The surface this binder covers is a hydrophobic patch where a helical stretch of the target meets its strands, with a rim rich in arginines. The target is a Bacillaceae protein of the polyketide cyclase / dehydrase and lipid transport family, possibly a single domain of it, and the binder is a helical minibinder of 76 residues.

Target sequence: MADFEASVIIRKPIEEVYEYVSNMENMSEFMPNVVKIDKPSDGFLMPGDKVLETRMIRGRETRNELEIVENEKNKHFSYRSDINGLQSTYRYRFSEADGGTKAHFEAIIKTTGLRMRITKRFIVDMLKREDGNQMSYLKDALEGTGPTL

Starting binder: DNLVKAIKALHGLIMELGGFENEEEKRDAEKVRKVAEKYKDTKNEDLTPDDRKEIREALEDGGELLYILKARAANQ

Computed backbone of the complex, before any changes:
């Protein structure tokens, strides 16, 4: 069950949408607090590959290793971080839709340890504030629309 | 949701990890500690709206700090 999720219809072919998202260097274009993604090589990311995400949190750069979980062309892309009892899985799913491509995002947060389970909702709230609007930003980036009010 | 339990748990997690690197992180940790202490004997149902606001603000600041500290520990 997703802890938060969003969908958008993007007026672009499914291959273009999938390729934009699965090239993780583009994440900083639609996730405002992601500064960069460092890949070990320039090739396609495969399940088990790892990248380093740099985020800005309260004015501090915070680095997390992400592991690719799913990468199926035009269908699925997902990655996971596991930071000492806090596991975050971000999933993107793509399908053809009237007017373009439906892109669906889910965040799934798992916690271990009693104290971490008690605090889970506040971590989820923080992540939702950071990443919950990403799909509208993804649409804007791919469709070439400027900022809207 | 039990805000008193949450702030106490967050305080414990932050202090267990430690590793504060600057005065801002220390201030965030101190804010969580003070709020946890202030409400340690208060039942969650007895919190006023102002109490809940104070605790939620500390939980937001402390939650962000906890995320930073856990990421730092995982990358060592």
């Amino acid at each position: 069950m997703a802890d938060f999720e969003a969908s958008v219809i993007i007026r672009k072919p499914i291959e273009e949408v999938y390729e934009y998202v699965s090239n993780m260097e583009n994440m900083s274009e639609f996730m405002p607090n992601v500064v960069k993604i460092d890949k070990p090589s320039d090739g396609f990311l495969m399940p088990g590959d790892k990248v380093l995400e740099t985020r800005m949190i309260r004015g501090r750069e915070t680095r997390n290793e992400l592991e690719i979980v799913e990468n199926e062309k035009n269908k699925h892309f997902s990655y996971r971080s596991d930071i000492n009892g806090l596991q975050s899985t971000y999933r993107y799913r793509f399908s053809e839709a009237d007017g373009g491509t439906k892109a669906h995002f889910e965040a799934i947060i798992k916690t271990t340890g009693l104290r971490m389970r008690i605090t889970k909702r506040f971590i989820v709230d923080m992540l939702k504030r950071e990443d919950g609007n990403q799909m509208s930003y993804l649409k804007d980036a791919l469709e070439g629309t400027g900022p809207t009010l | 949701d039990n805000l008193v339990k949450a702030i106490k748990a967050l305080h414990g997690l932050i202090m267990e990890l430690g590793g504060f690197e600057n005065e801002e992180e220390k201030r965030d940790a101190e804010k969580v500690r003070k709020v946890a202490e202030k409400y340690k004997d208060t039942k969650n149902e007895d919190l006023t709206p102002d109490d809940r606001k104070e605790i939620r603000e500390a939980l937001e600041d402390g939650g962000e700090l906890l995320y930073i500290l856990k990421a730092r520990a995982a990358n060592q």

All structures and binding effects here are computed, so experiments might show something different.

At the start, binder helix 1 lies against target R115, M116, I118 and F122. Acidic residues in and just before helix 2 pair with target R58 and R60. Helix 3 crosses the middle of the site, setting Y67 against target I57, L86 and M126. Each mutant is built on and compared with the reference, the best design so far, which is initially the starting binder.

D1W+G12Q is predicted to be neutral. Tryptophan trades a salt bridge with target R121 for wider packing across I118, R121 and F122, while Q12 reaches target R115. The added contact brings no clear gain, and neither mutation is kept.

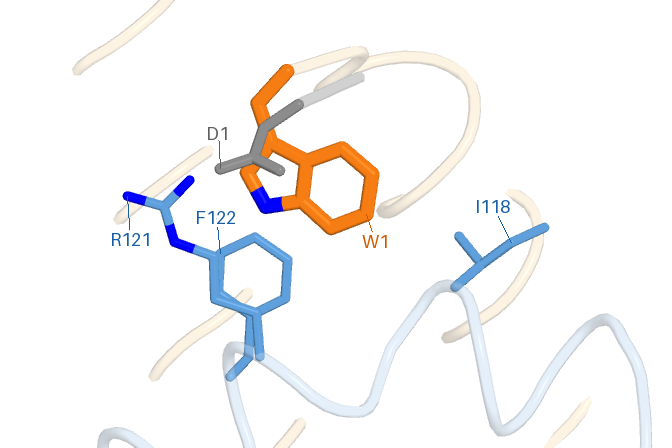
Binder D1W beside target I118, R121 and F122, with the old side chain in gray, the new one in orange and target residues in blue. In every panel, a dashed line is a polar contact in that particular model; the description keeps to bonds found in a majority of the models.

E64K is expected to leave affinity about the same. The binder loses a salt bridge to target R58, but also an unfavorable approach to E130, and lysine lies against target I57, R58 and M126. A long side chain may matter more here than the sign of its charge. The reference retains E64.

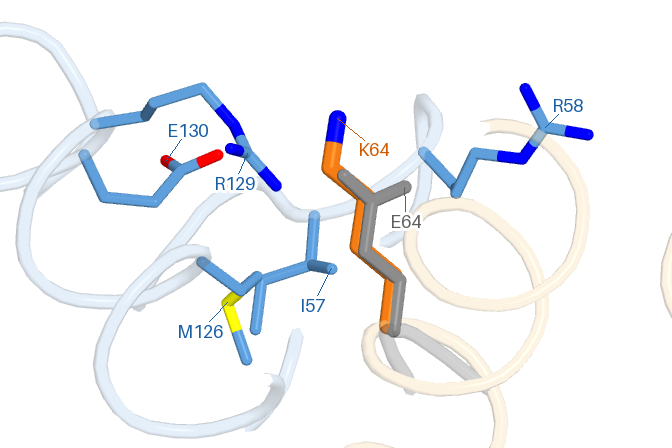
Binder E64K among target I57, R58, M126, R129 and E130.

N22D+K70S is predicted to strengthen binding. In the binder's loop, N22 only grazes target R60, whereas the similarly sized but charged aspartate forms a salt bridge with it. On helix 3, serine gives up lysine's packing with target I83 and M116 and sits against N84, making a hydrogen bond. Either mutation could be responsible, and both enter the new reference.

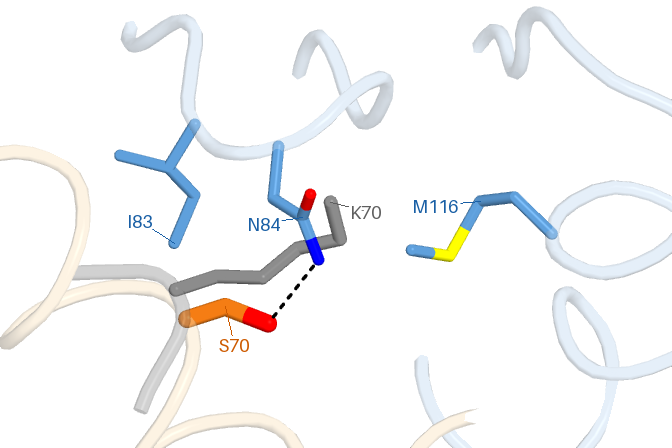
Binder K70S with target I83, N84 and M116.

L13T+R72D is predicted to be strongly deleterious. On helix 1, the smaller, more polar threonine still touches target R115 and exchanges T119 for M116. D72 removes a repulsion with target R60 but finds no stable partner, and binder E24 loses its salt bridge to that arginine. These changes do not readily explain so large a loss.

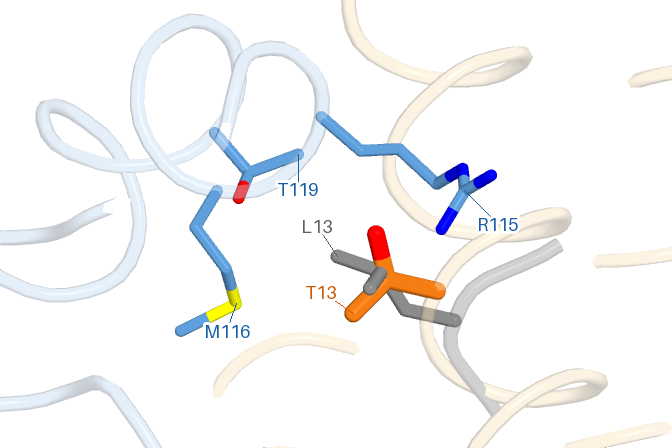
Binder L13T near target R115, M116 and T119.

L66D+S70H is expected to reduce affinity sharply. In the reference, L66 lies at the edge of contact with target T119, and S70 hydrogen bonds to target N84. The mutant cannot be placed reliably on the target, so its contacts are unknown. Putting a carboxylate near a hydrophobic surface is a plausible cost, though histidine may also fit poorly.

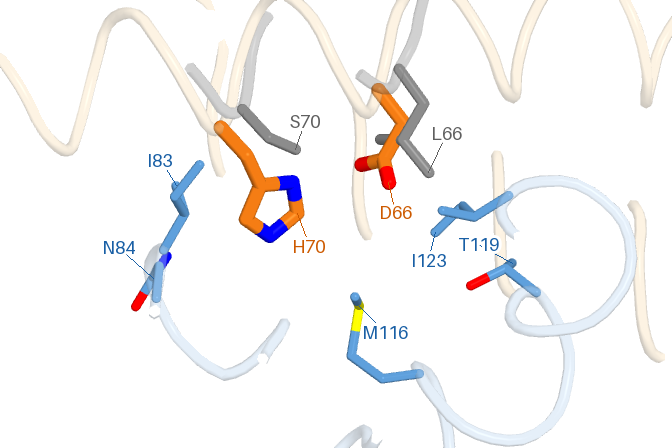
Binder L66D and S70H, shown with target I83, N84, M116, T119 and I123.

L17Q is predicted to have little effect on binding. Leucine's packing against target N84 becomes a hydrogen bond from glutamine, apparently an even exchange, and the reference stands.

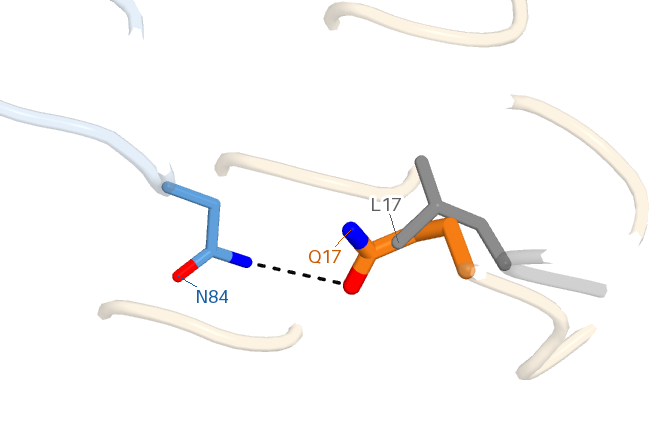
Binder L17Q next to target N84.

E25D+I68W is predicted to weaken binding. The shorter D25 on helix 2 pairs with target R58 as well as R60, but loses glutamate's packing against R60. W68 meets the same target residues as isoleucine: I57, R58 and R60. Nearby, binder E24 switches from R60 to R58, and binder D61 stops packing against R58. The bulky ring may disturb this charged cluster, although its effect cannot be separated from that of E25D.

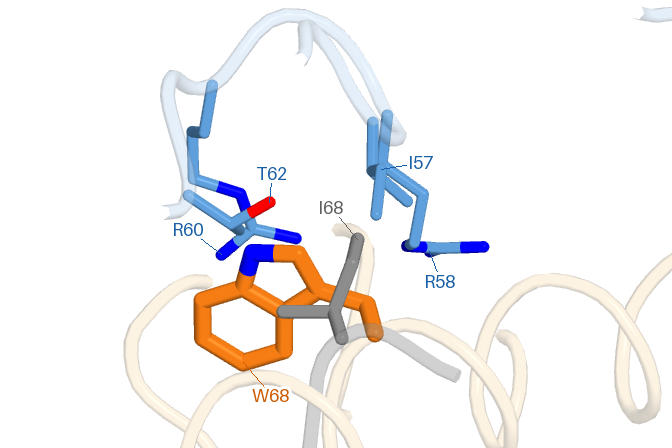
Binder I68W with target I57, R58, R60 and T62.

For E16Q+D61E, the predicted effect is neutral. Q16 loses the salt bridge and most of the contact with target R115. E61 still rests against target R58 without pairing with its charge, while binder E60 gains a salt bridge to target R129. Individual ion pairs on this rim seem replaceable, perhaps because water competes for them.

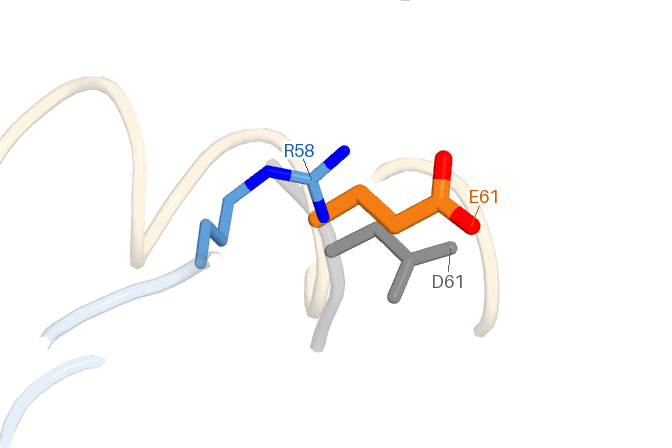
Binder D61E beside target R58.

L13V+E24K is expected to leave affinity essentially unchanged. Valine largely withdraws from the contacts leucine makes with target R115 and T119. K24 gives up a salt bridge with target R60 and puts a positive charge near R58. New packing of binder L66 against target F122 and I123 may compensate. Since a smaller residue at position 13 is tolerated here, size alone is unlikely to explain the result of L13T+R72D.

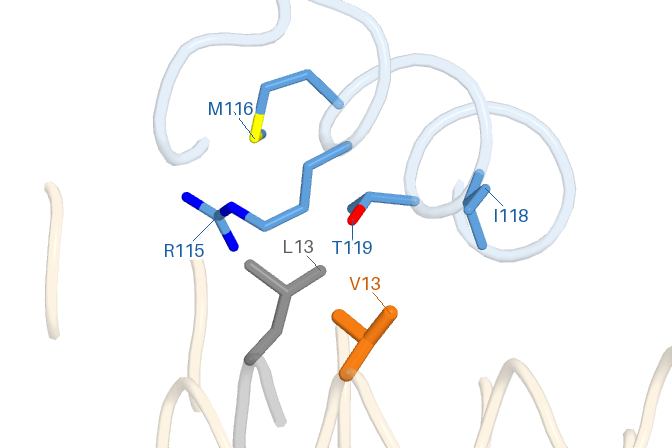
Binder L13V among target R115, M116, I118 and T119.

A71S+R72S is predicted to be deleterious. Where alanine makes only glancing contact, S71 touches target T62 and hydrogen bonds to N64 and the R63 backbone. S72 replaces the repulsion with target R60 by a hydrogen bond. These changes look favorable and do not explain the outcome. One possible clue is that binder E24 loses its salt bridge to R60, as it does in the mutant carrying R72D.

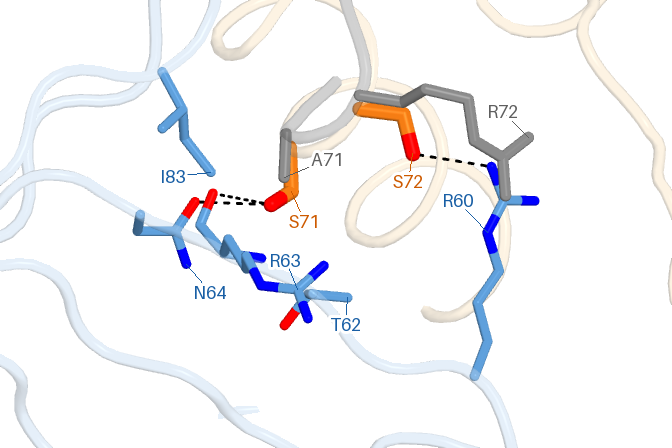
Binder A71S and R72S with target R60, T62, R63, N64 and I83.

D28E+E60I is predicted to be neutral. The longer acid at position 28 preserves the salt bridge to target R58, while isoleucine loses most of glutamate's contact with target R129. Both positions appear to allow some variation, and the reference is still the start plus N22D+K70S.

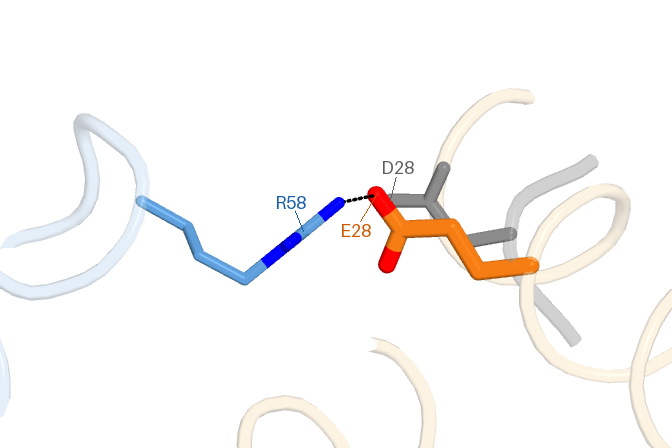
Binder D28E next to target R58.

I68Q+S70N is expected to reduce affinity. Q68 hydrogen bonds to target T62 and the I57 backbone but loses isoleucine's contact with R58. N70 adds hydrogen bonds around target I83 and N84, while binder Y67 loses its packing with I83. A polar group must shed water to bond at an interface, so these bonds may not repay the lost nonpolar contact.

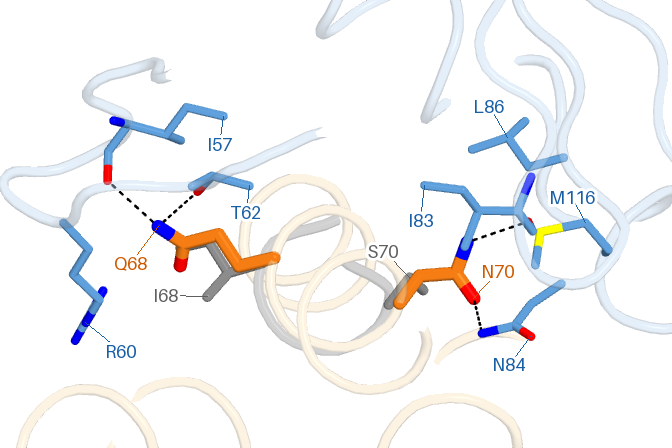
Binder I68Q and S70N amid target I57, R60, T62, I83 and N84.

A6I+E64A is predicted to weaken binding. On helix 1, I6 keeps alanine's contact with target F122 and adds I118. A64 touches only target R58, losing glutamate's packing with I57 and M126 and its salt bridges to R58 and R129. Together with the neutral E64K, this suggests that position 64 needs reach, although crowding by I6 is not excluded.

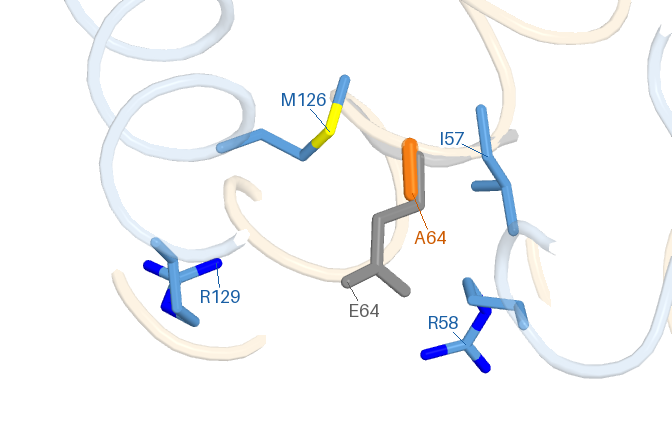
Binder E64A with target I57, R58, M126 and R129.

E60K+S70L is expected to enhance affinity. K60 rests against target R129 much as glutamate does. Leucine gives up serine's hydrogen bond to target N84 and reaches the hydrophobic I123. Packing around target F122 also shifts, from binder A6 and L59 to A9, L13 and L66. Leucine's nonpolar contact is the likelier cause, but the pair does not isolate it. Both mutations are carried into the new reference.

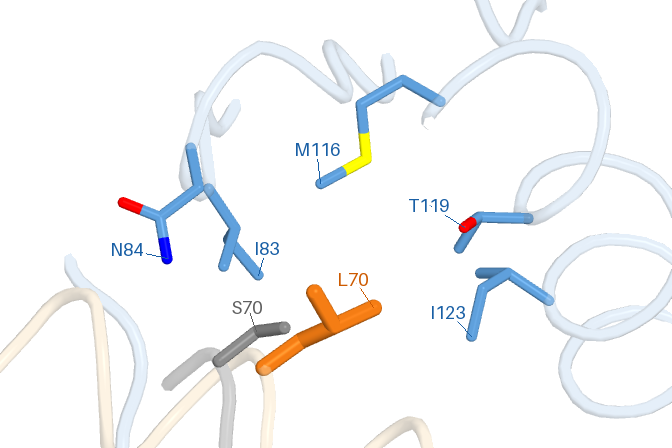
Binder S70L among target I83, N84, M116, T119 and I123.

E21Q+A71S is predicted to leave binding much as it is. Q21 loses the salt bridge to target R60, and S71 again hydrogen bonds to target N64 and the R63 backbone. Neither is kept. Tolerance of serine here hints that R72S is the costly part of A71S+R72S, although the backgrounds differ.

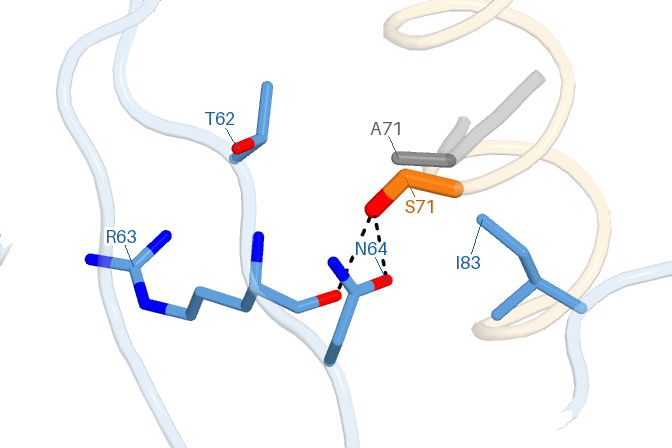
Binder A71S beside target T62, R63, N64 and I83.

L70K, which restores the starting residue, is predicted to be deleterious. Lysine touches target I83, N84 and M116 and hydrogen bonds to the N84 backbone, but leucine's contact with target I123 is gone. This single mutation shows that the predictions prefer leucine to lysine here, probably because partly burying a charge is costly. L70 stays.

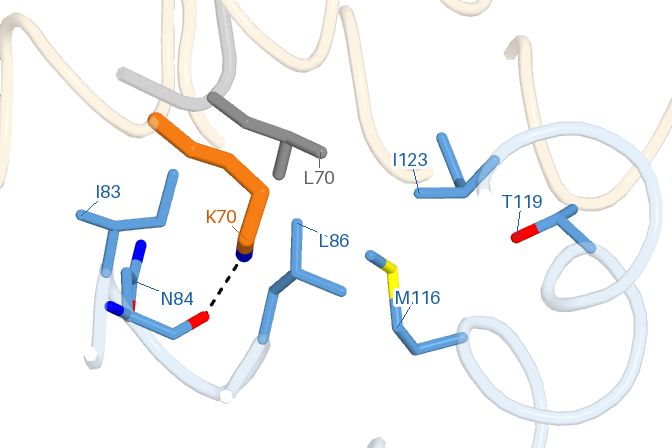
Binder L70K with target I83, N84, L86, M116, T119 and I123.

G63V is predicted to strengthen binding greatly. Glycine, having no side chain, scarcely reaches target I123 and M126 from helix 3, whereas valine nestles against F122, I123 and M126. It probably fills a hydrophobic gap, and replacing a flexible glycine may also steady the helix. This mutant becomes the reference.

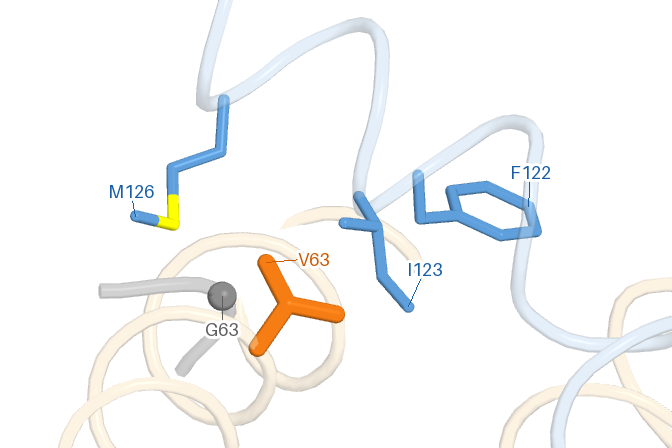
Binder G63V beside target F122, I123 and M126.

The best design overall is the start plus N22D+E60K+G63V+K70L, and it is predicted to bind far more strongly than the starting binder. Its interface is modelled with confidence. In this complex, binder L70 lies against target I83, N84 and L86, so its earlier contact with I123 is not a fixed feature.

Final binder: DNLVKAIKALHGLIMELGGFEDEEEKRDAEKVRKVAEKYKDTKNEDLTPDDRKEIREALKDGVELLYILLARAANQ

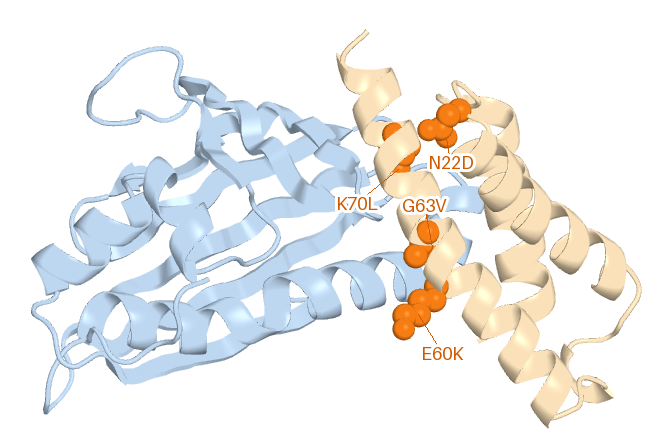
The whole final complex, with the target in pale blue, the binder in pale orange and the side chains that differ from the start as orange spheres.

Against this target, the predictions favor a binder whose helix 3 fills the central patch with nonpolar side chains. The clearest evidence is for valine at position 63, facing target F122, I123 and M126, and for leucine over lysine at position 70. Between them, a long side chain at 64 and isoleucine at 68 appear preferable, though that inference rests largely on paired mutations. Binder Y67 spans the center and is never varied, while L3, A6, A9 and L13 cover the target's helical side.

At the rim, the favored designs place acidic residues, including binder D22, E25 and D28, opposite target R58 and R60, although several individual salt bridges can be lost with little predicted cost. Changes to avoid, each seen only in a double mutant, are aspartate at binder position 66, tryptophan or glutamine at 68, alanine at 64, and replacement of R72, despite its apparent repulsion. Overall, the predictions favor close hydrophobic fit in the center over additional hydrogen bonds.